Changing a nanobody against a COQ10 START domain protein

The target is the coenzyme Q-binding protein COQ10 START domain-containing protein from Actinomycetes bacterium.

Target sequence: MAGIEETIDVDVSAGRAYEIWADFPGYTRFVKGVRRLRRDGDELHWEAKAGPKSVEWTARIVAEEPGSRLAWEAPEGPIDTDITFESLGPERTRVVFRERMHDSLPAEVTAALGAAGSRARDDLGRYRELAEGRDPDPLGSQD

Starting nanobody, numbered sequentially along its chain: QVQLQESGGGLVQPGGSLRLSCAASGTNIDNASLGWYRQAPGKERELVASIFGRHFRLYAESVEGRFTISRDNVKNTLYLQMNSLKPEDTAMYYCRDYSSGSWGQGTQVTVSS

Co-folded model of the target and the binder:
Amino acid sequence: MAGIEETIDVDVSAGRAYEIWADFPGYTRFVKGVRRLRRDGDELHWEAKAGPKSVEWTARIVAEEPGSRLAWEAPEGPIDTDITFESLGPERTRVVFRERMHDSLPAEVTAALGAAGSRARDDLGRYRELAEGRDPDPLGSQD
Amino acid sequence: QVQLQESGGGLVQPGGSLRLSCAASGTNIDNASLGWYRQAPGKERELVASIFGRHFRLYAESVEGRFTISRDNVKNTLYLQMNSLKPEDTAMYYCRDYSSGSWGQGTQVTVSS
Repeated sequence: MAGIEETIDVDVSAGRAYEIWADFPGYTRFVKGVRRLRRDGDELHWEAKAGPKSVEWTARIVAEEPGSRLAWEAPEGPIDTDITFESLGPERTRVVFRERMHDSLPAEVTAALGAAGSRARDDLGRYRELAEGRDPDPLGSQD
Repeated sequence: QVQLQESGGGLVQPGGSLRLSCAASGTNIDNASLGWYRQAPGKERELVASIFGRHFRLYAESVEGRFTISRDNVKNTLYLQMNSLKPEDTAMYYCRDYSSGSWGQGTQVTVSS
């Protein structure tokens, strides 16, 4: 299983840093390729683009600890995600984003997801801009 | 041994709908990874839609918003609901079980005025 870990420091409290990630419909503002993300109970219903292909899956929230940790797993989907928040001060937070890709996917899906590390860094950059009250760089077209 | 049998193809006018079926035997399709492919004359076979386990679906850009892949675990059958059909959807449609690598024999879909 391929995995990535990316770290970014943001100039907001851990509570605020967490709140942006916990606002799942807001992912369309900073996660490239996400067309819709909605929560229903402990389920996250993803609709996204993987290259030219449209993908949909459901993940389940497995950790929801405000200001500290947010994690979900998608055993029948492409990616498990684990995000931790460490306060470095009242207006400074270290965010560690971990992503593990499932390795039984067809080649055309894994090829579309194969730049996950660089995509995560770009998404985290847009996340930081949003968190710090700036307009993030424009996302690419969903279509 | 896994066996797959497609059905539900036919001749339809542009804008029409069809539902293709793929009846499976020798495997339980609950949690299975399965796909629909199509091949037009003179072209390479292309992926149309896939389902991985219960909740992960993938669609080709050309069919997004028009086609829906689903399964019925009681009937052990995979479906492709095809709406807003276009002449370019004309092809032989095949069902595939990724785990075994098995293919069905195909069902013809023809979209013409």

All structures and binding effects described here are predicted by computation rather than measured at the bench.

Trial 1 makes F56P+L58Y+Y59K in the binder's CDR2. Should these changes be adopted, the target is predicted to be held far more weakly. In the starting design, F56 lies against a largely nonpolar target patch including W57, P78 and L105, L58 touches target K53, V55 and V109, and Y59 pairs its backbone with target S54. The variant has no reliable pose. Proline may disrupt the backbone pairing, but no single change can be blamed. The starting design remains the parent sequence, the best so far.

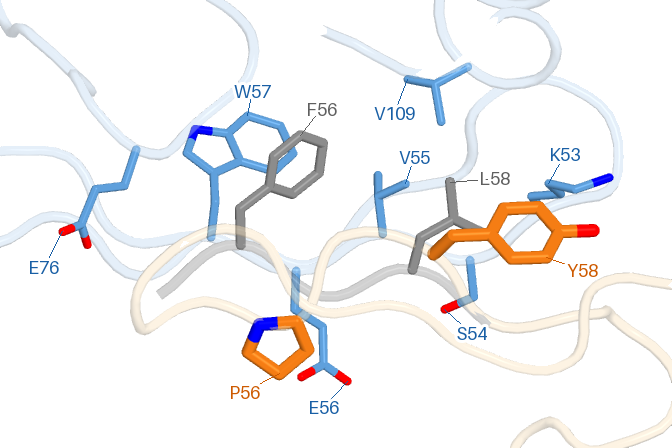
F56P+L58Y laid onto the earlier pose near target V55, W57 and V109, with old side chains gray, new ones orange and target residues blue. In every panel, a dashed line is a polar contact in that particular model; only those that persist from model to model count as bonds in the text.

Trial 2 makes G53F+Y59F in CDR2. Following these changes, the modelled complex shows essentially unchanged binding. G53 only grazes target E76, whereas F53 lies against target E76, G77, L105 and P106. F59 keeps the backbone bond and adds contact with target E56. Losses nearby, including binder R54's hydrogen bond to target E76, may offset these gains. Neither change is kept.

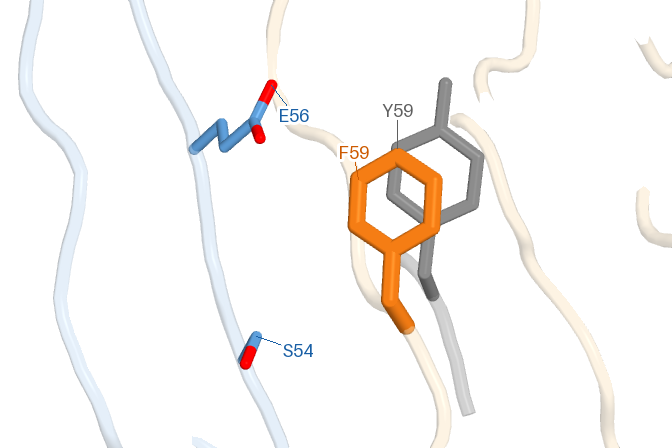
Y59F beside target S54 and E56.

Trial 3 makes L58F alone. The predicted interface is far worse than that of the parent sequence. Leucine fits against target K53, V55 and V109, but with phenylalanine the binder cannot be placed with confidence. Both side chains are hydrophobic, so the ring's size and rigidity are the likely problem. Leucine stays.

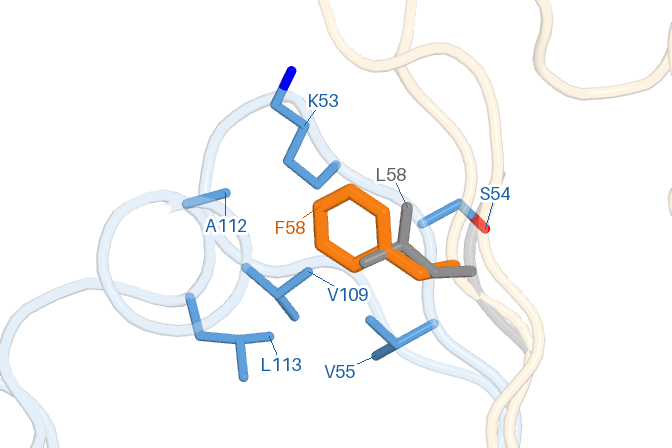
L58F near target K53, V55 and V109.

Trial 4 makes R54Y+F56N in CDR2. Adding these to the binder is expected to make binding far weaker. R54 originally contacts target E76 and F56 covers the nonpolar patch; the variant yields no dependable structure. Polar asparagine may suit that patch poorly, though its effect cannot be separated from the tyrosine's. Both are discarded.

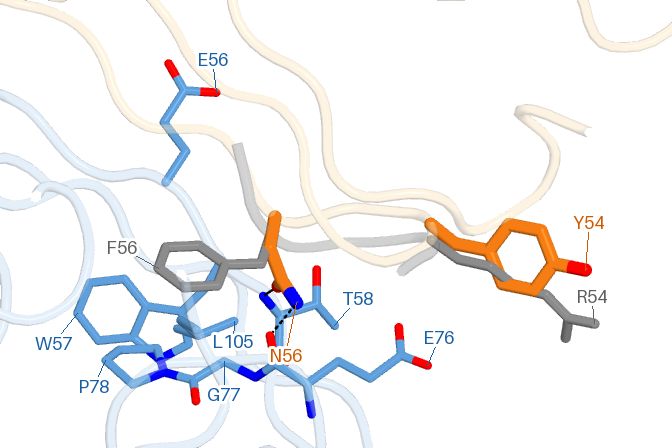
R54Y+F56N near target W57, E76 and P78.

Trial 5 makes H55N+F56L in CDR2. Carrying these, the binder is predicted to bind much like the parent sequence. N55 touches target T58 as histidine does, while L56 retains only target V109 from phenylalanine's broad footprint. Elsewhere, binder E61 gains a salt bridge to target K49 and a backbone bond to target P52, which may compensate. The parent sequence stands.

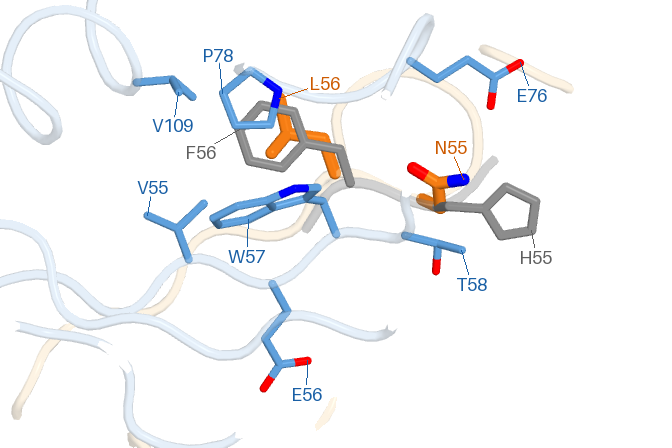
H55N+F56L near target W57, T58 and V109.

Trial 6 makes F56Y+L58Y. This pair is computed to be a large regression from the parent sequence. Both original residues rest on mostly nonpolar target surface, sharing V55 and V109, and no convincing pose emerges with tyrosines. Burying hydroxyl groups can be costly, and trial 3 suggests that a ring at binder position 58 could be enough to explain the loss. The pair is dropped.

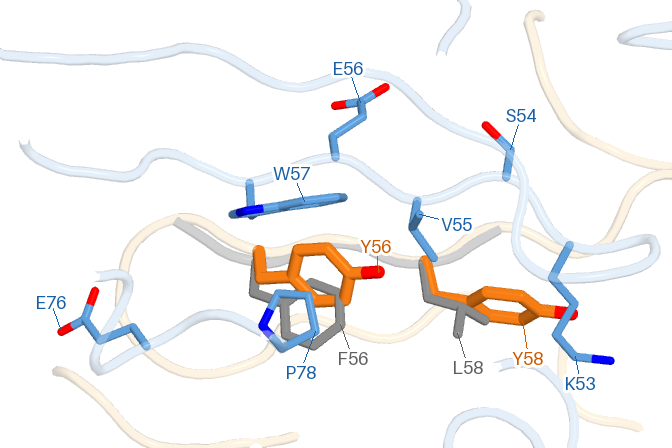
F56Y+L58Y laid onto the earlier pose near target K53, V55 and W57.

Trial 7 makes S33L+F52N, in CDR1 and CDR2 respectively. Should these be adopted, the target is expected to be held more tightly. S33 has no lasting contact, and F52 rests on target P106. Afterwards, L33 covers that proline, while N52 touches target L105 and hydrogen bonds to the backbone of target E76. The pair seems to preserve nonpolar packing while adding a polar anchor, although neither change is tested alone. Both enter the parent sequence.

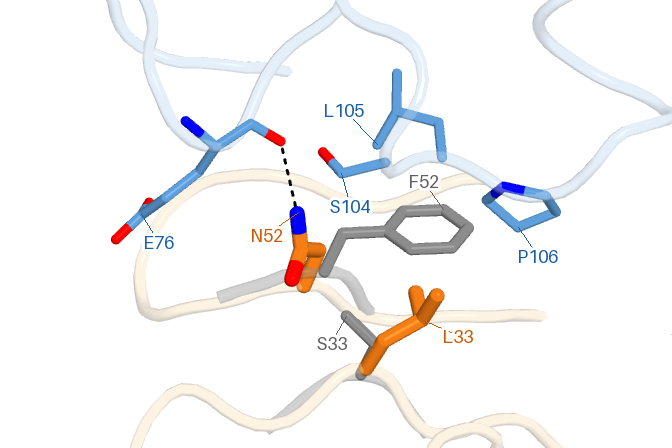
S33L+F52N near target E76, L105 and P106.

Trial 8 makes R54E in CDR2. Following this change, the complex shows improved predicted binding. Both residues make a backbone hydrogen bond to target E76. Binder F56 gains one too, while binder N52 loses contact with target L105. The loop may settle differently, but the contacts do not clearly explain why reversing the charge helps. E54 is carried forward.

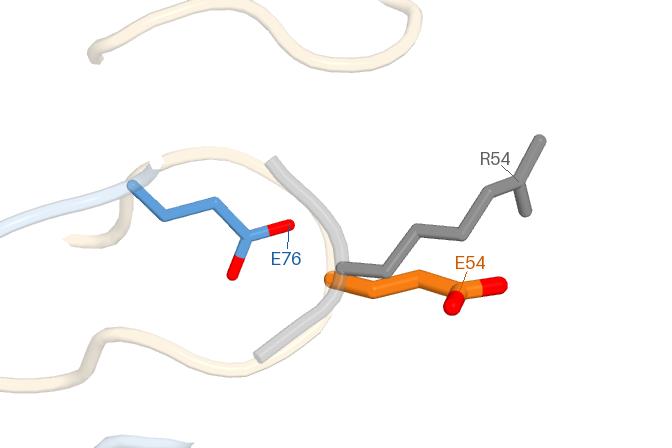
R54E beside target E76.

Trial 9 makes Y98I in CDR3. The modelled interface is worse than that of the parent sequence. Tyrosine lies against target P106, which isoleucine hardly reaches, and binder F56 loses its bond to target E76. Aromatic rings stack well on proline, so the shorter side chain probably gives up useful packing. Y98 is retained.

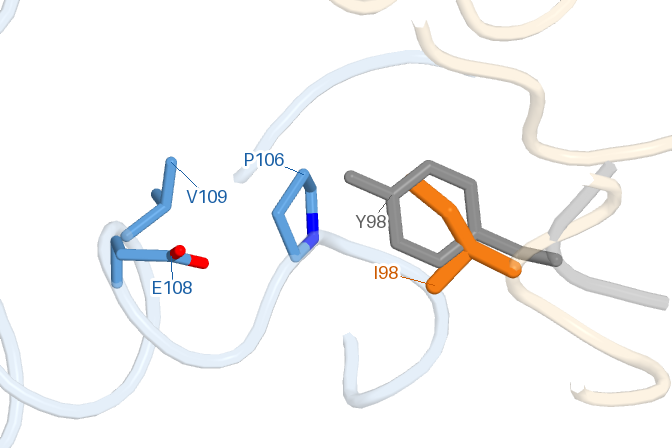
Y98I near target P106, E108 and V109.

Trial 10 makes H55R+F56M. Adding these is predicted to weaken binding. R55 keeps histidine's contacts and gains a salt bridge to target E43 and a backbone bond to target T58, but approaches the like charge of target R60. M56 covers much of phenylalanine's patch, yet loses target V55 and V109 and the hydrogen bond to target E76. These costs may outweigh the new bonds, and the parent sequence is unchanged.

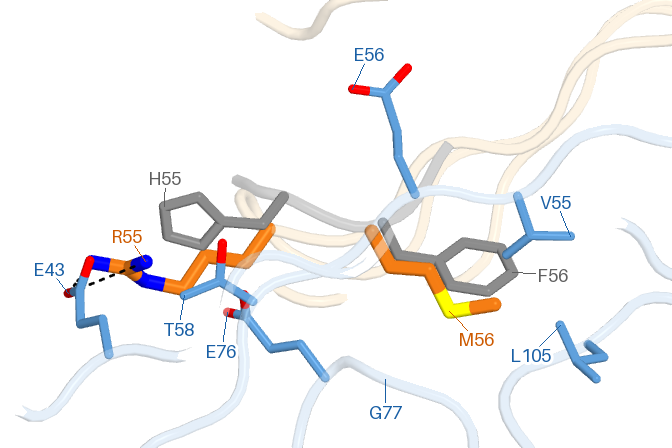
H55R+F56M near target E43, V55, T58 and E76.

Trial 11 makes E54D. Carrying it, the binder is expected to bind worse than the parent sequence. The backbone bond to target E76 survives, but the shorter side chain puts its negative charge close to that glutamate, and binder F56 loses its own bond there. Repulsion is a plausible cause, suggesting that the placement of the charge matters. E54 stays.

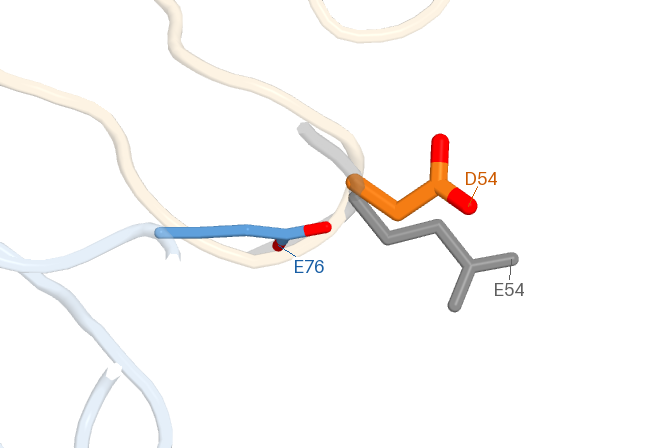
E54D beside target E76.

Trial 12 makes Y59F alone. This is a predicted step back from the parent sequence. Removing the hydroxyl leaves the backbone bond to target S54 intact. Binder F56 loses target L105, and the salt bridge with target K49 passes from binder E64 to E61. These indirect shifts offer no clear explanation. Tyrosine is kept.

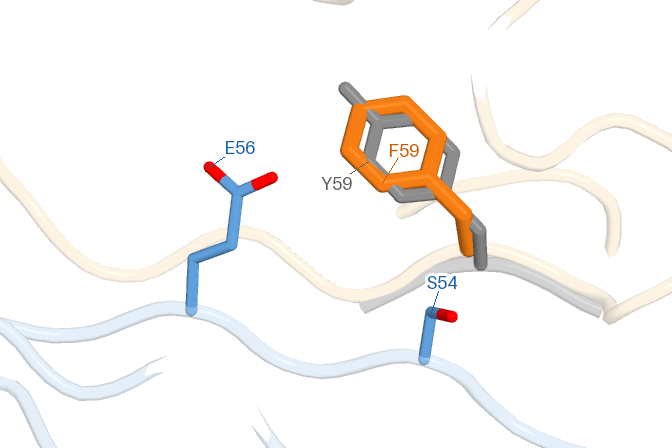
Y59F with target S54 and E56.

Trial 13 makes H55R+F56M+L58I. With all three adopted, the target is predicted to be held more tightly. R55 again bridges to target E43, and M56 again gives up target V55 and V109. However, where L58 touches target K53 and V109, I58 also reaches target V55 and P106. Binder L33, Y37 and L47 gain packing on target S104, E108 and P106, respectively.

Only L58I separates this variant from trial 10, so it accounts for the reversal in this setting. Isoleucine branches nearer the backbone and may fill space that methionine leaves open. All three changes join the parent sequence.

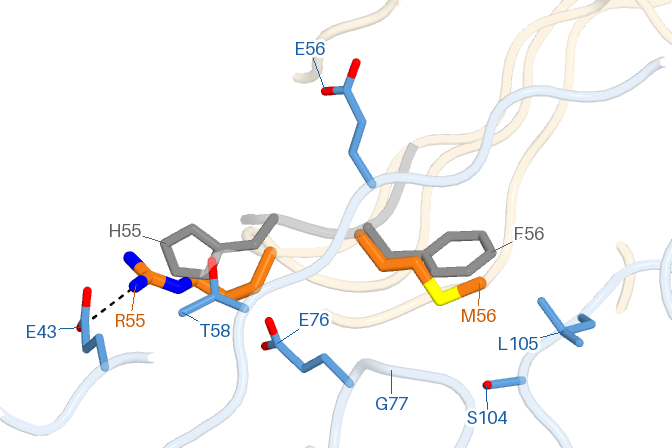
H55R+F56M near target E43, T58, E76 and L105.

Trial 14 makes N52D. Following this change, computed binding is severely impaired, with no trustworthy pose. Asparagine hydrogen bonds to the backbone of target E76. Aspartate has nearly the same shape, but its side chain cannot donate a hydrogen bond and would bring a negative charge near that glutamate. Either could explain the loss. N52 remains.

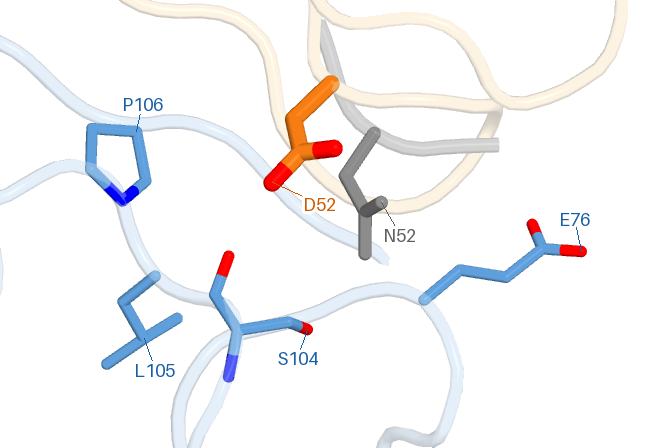
N52D near target E76, L105 and P106.

Trial 15 makes I29V+L33D+I58L across CDR1 and CDR2. The predicted interface is far worse than that of the parent sequence. I29 has no persistent target contact, L33 covers target S104 and P106, and I58 sits against target V55 and V109. The variant cannot be placed reliably. Since leucine at 58 still allows a pose in trial 10, a charge against target P106 is the leading suspect, though it is not isolated. None of the changes is kept.

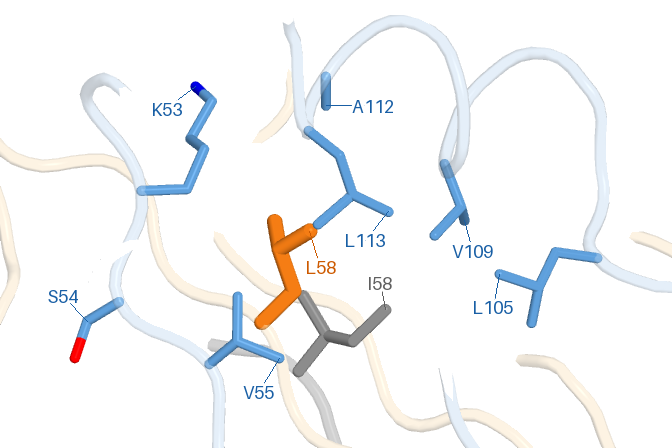
I58L near target K53, V55 and V109.

The best design is that of trial 13, carrying S33L+F52N+R54E+H55R+F56M+L58I. It has a confidently modelled interface and is predicted to bind far better than the starting nanobody.

Final sequence: QVQLQESGGGLVQPGGSLRLSCAASGTNIDNALLGWYRQAPGKERELVASINGERMRIYAESVEGRFTISRDNVKNTLYLQMNSLKPEDTAMYYCRDYSSGSWGQGTQVTVSS

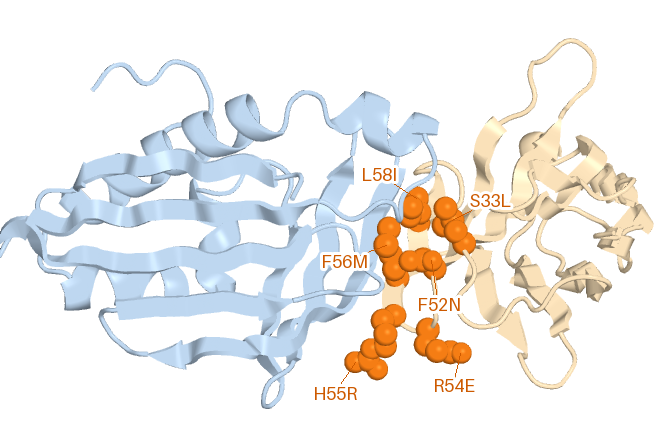
The final complex, with the target pale blue, the binder pale orange and side chains that differ from the start as orange spheres.

The predictions favor a binder whose CDR2 runs along a target strand, with binder positions 55, 57 and 59 pairing their backbones with target T58, E56 and S54. Beside this pairing, they favor nonpolar side chains: methionine at 56 over target W57, P78 and L105 when combined with isoleucine at 58, and leucine at 33 and tyrosine at 98 around target P106.

Among polar contacts, they favor binder N52 and E54 at target E76, and, alongside M56 and I58, arginine at 55 facing target E43. Framework residues complete the modelled interface, with binder Y37 and L47 on target E108, and binder E61 and E64 bridging to target K49 and R35. In the binder, the predictions disfavor aromatic rings at 58, aspartate at 52 or 54, phenylalanine alone at 59 and isoleucine at 98. Less certainly, since they appear only in combinations, aspartate at 33 and proline or polar residues at 56 are also best avoided.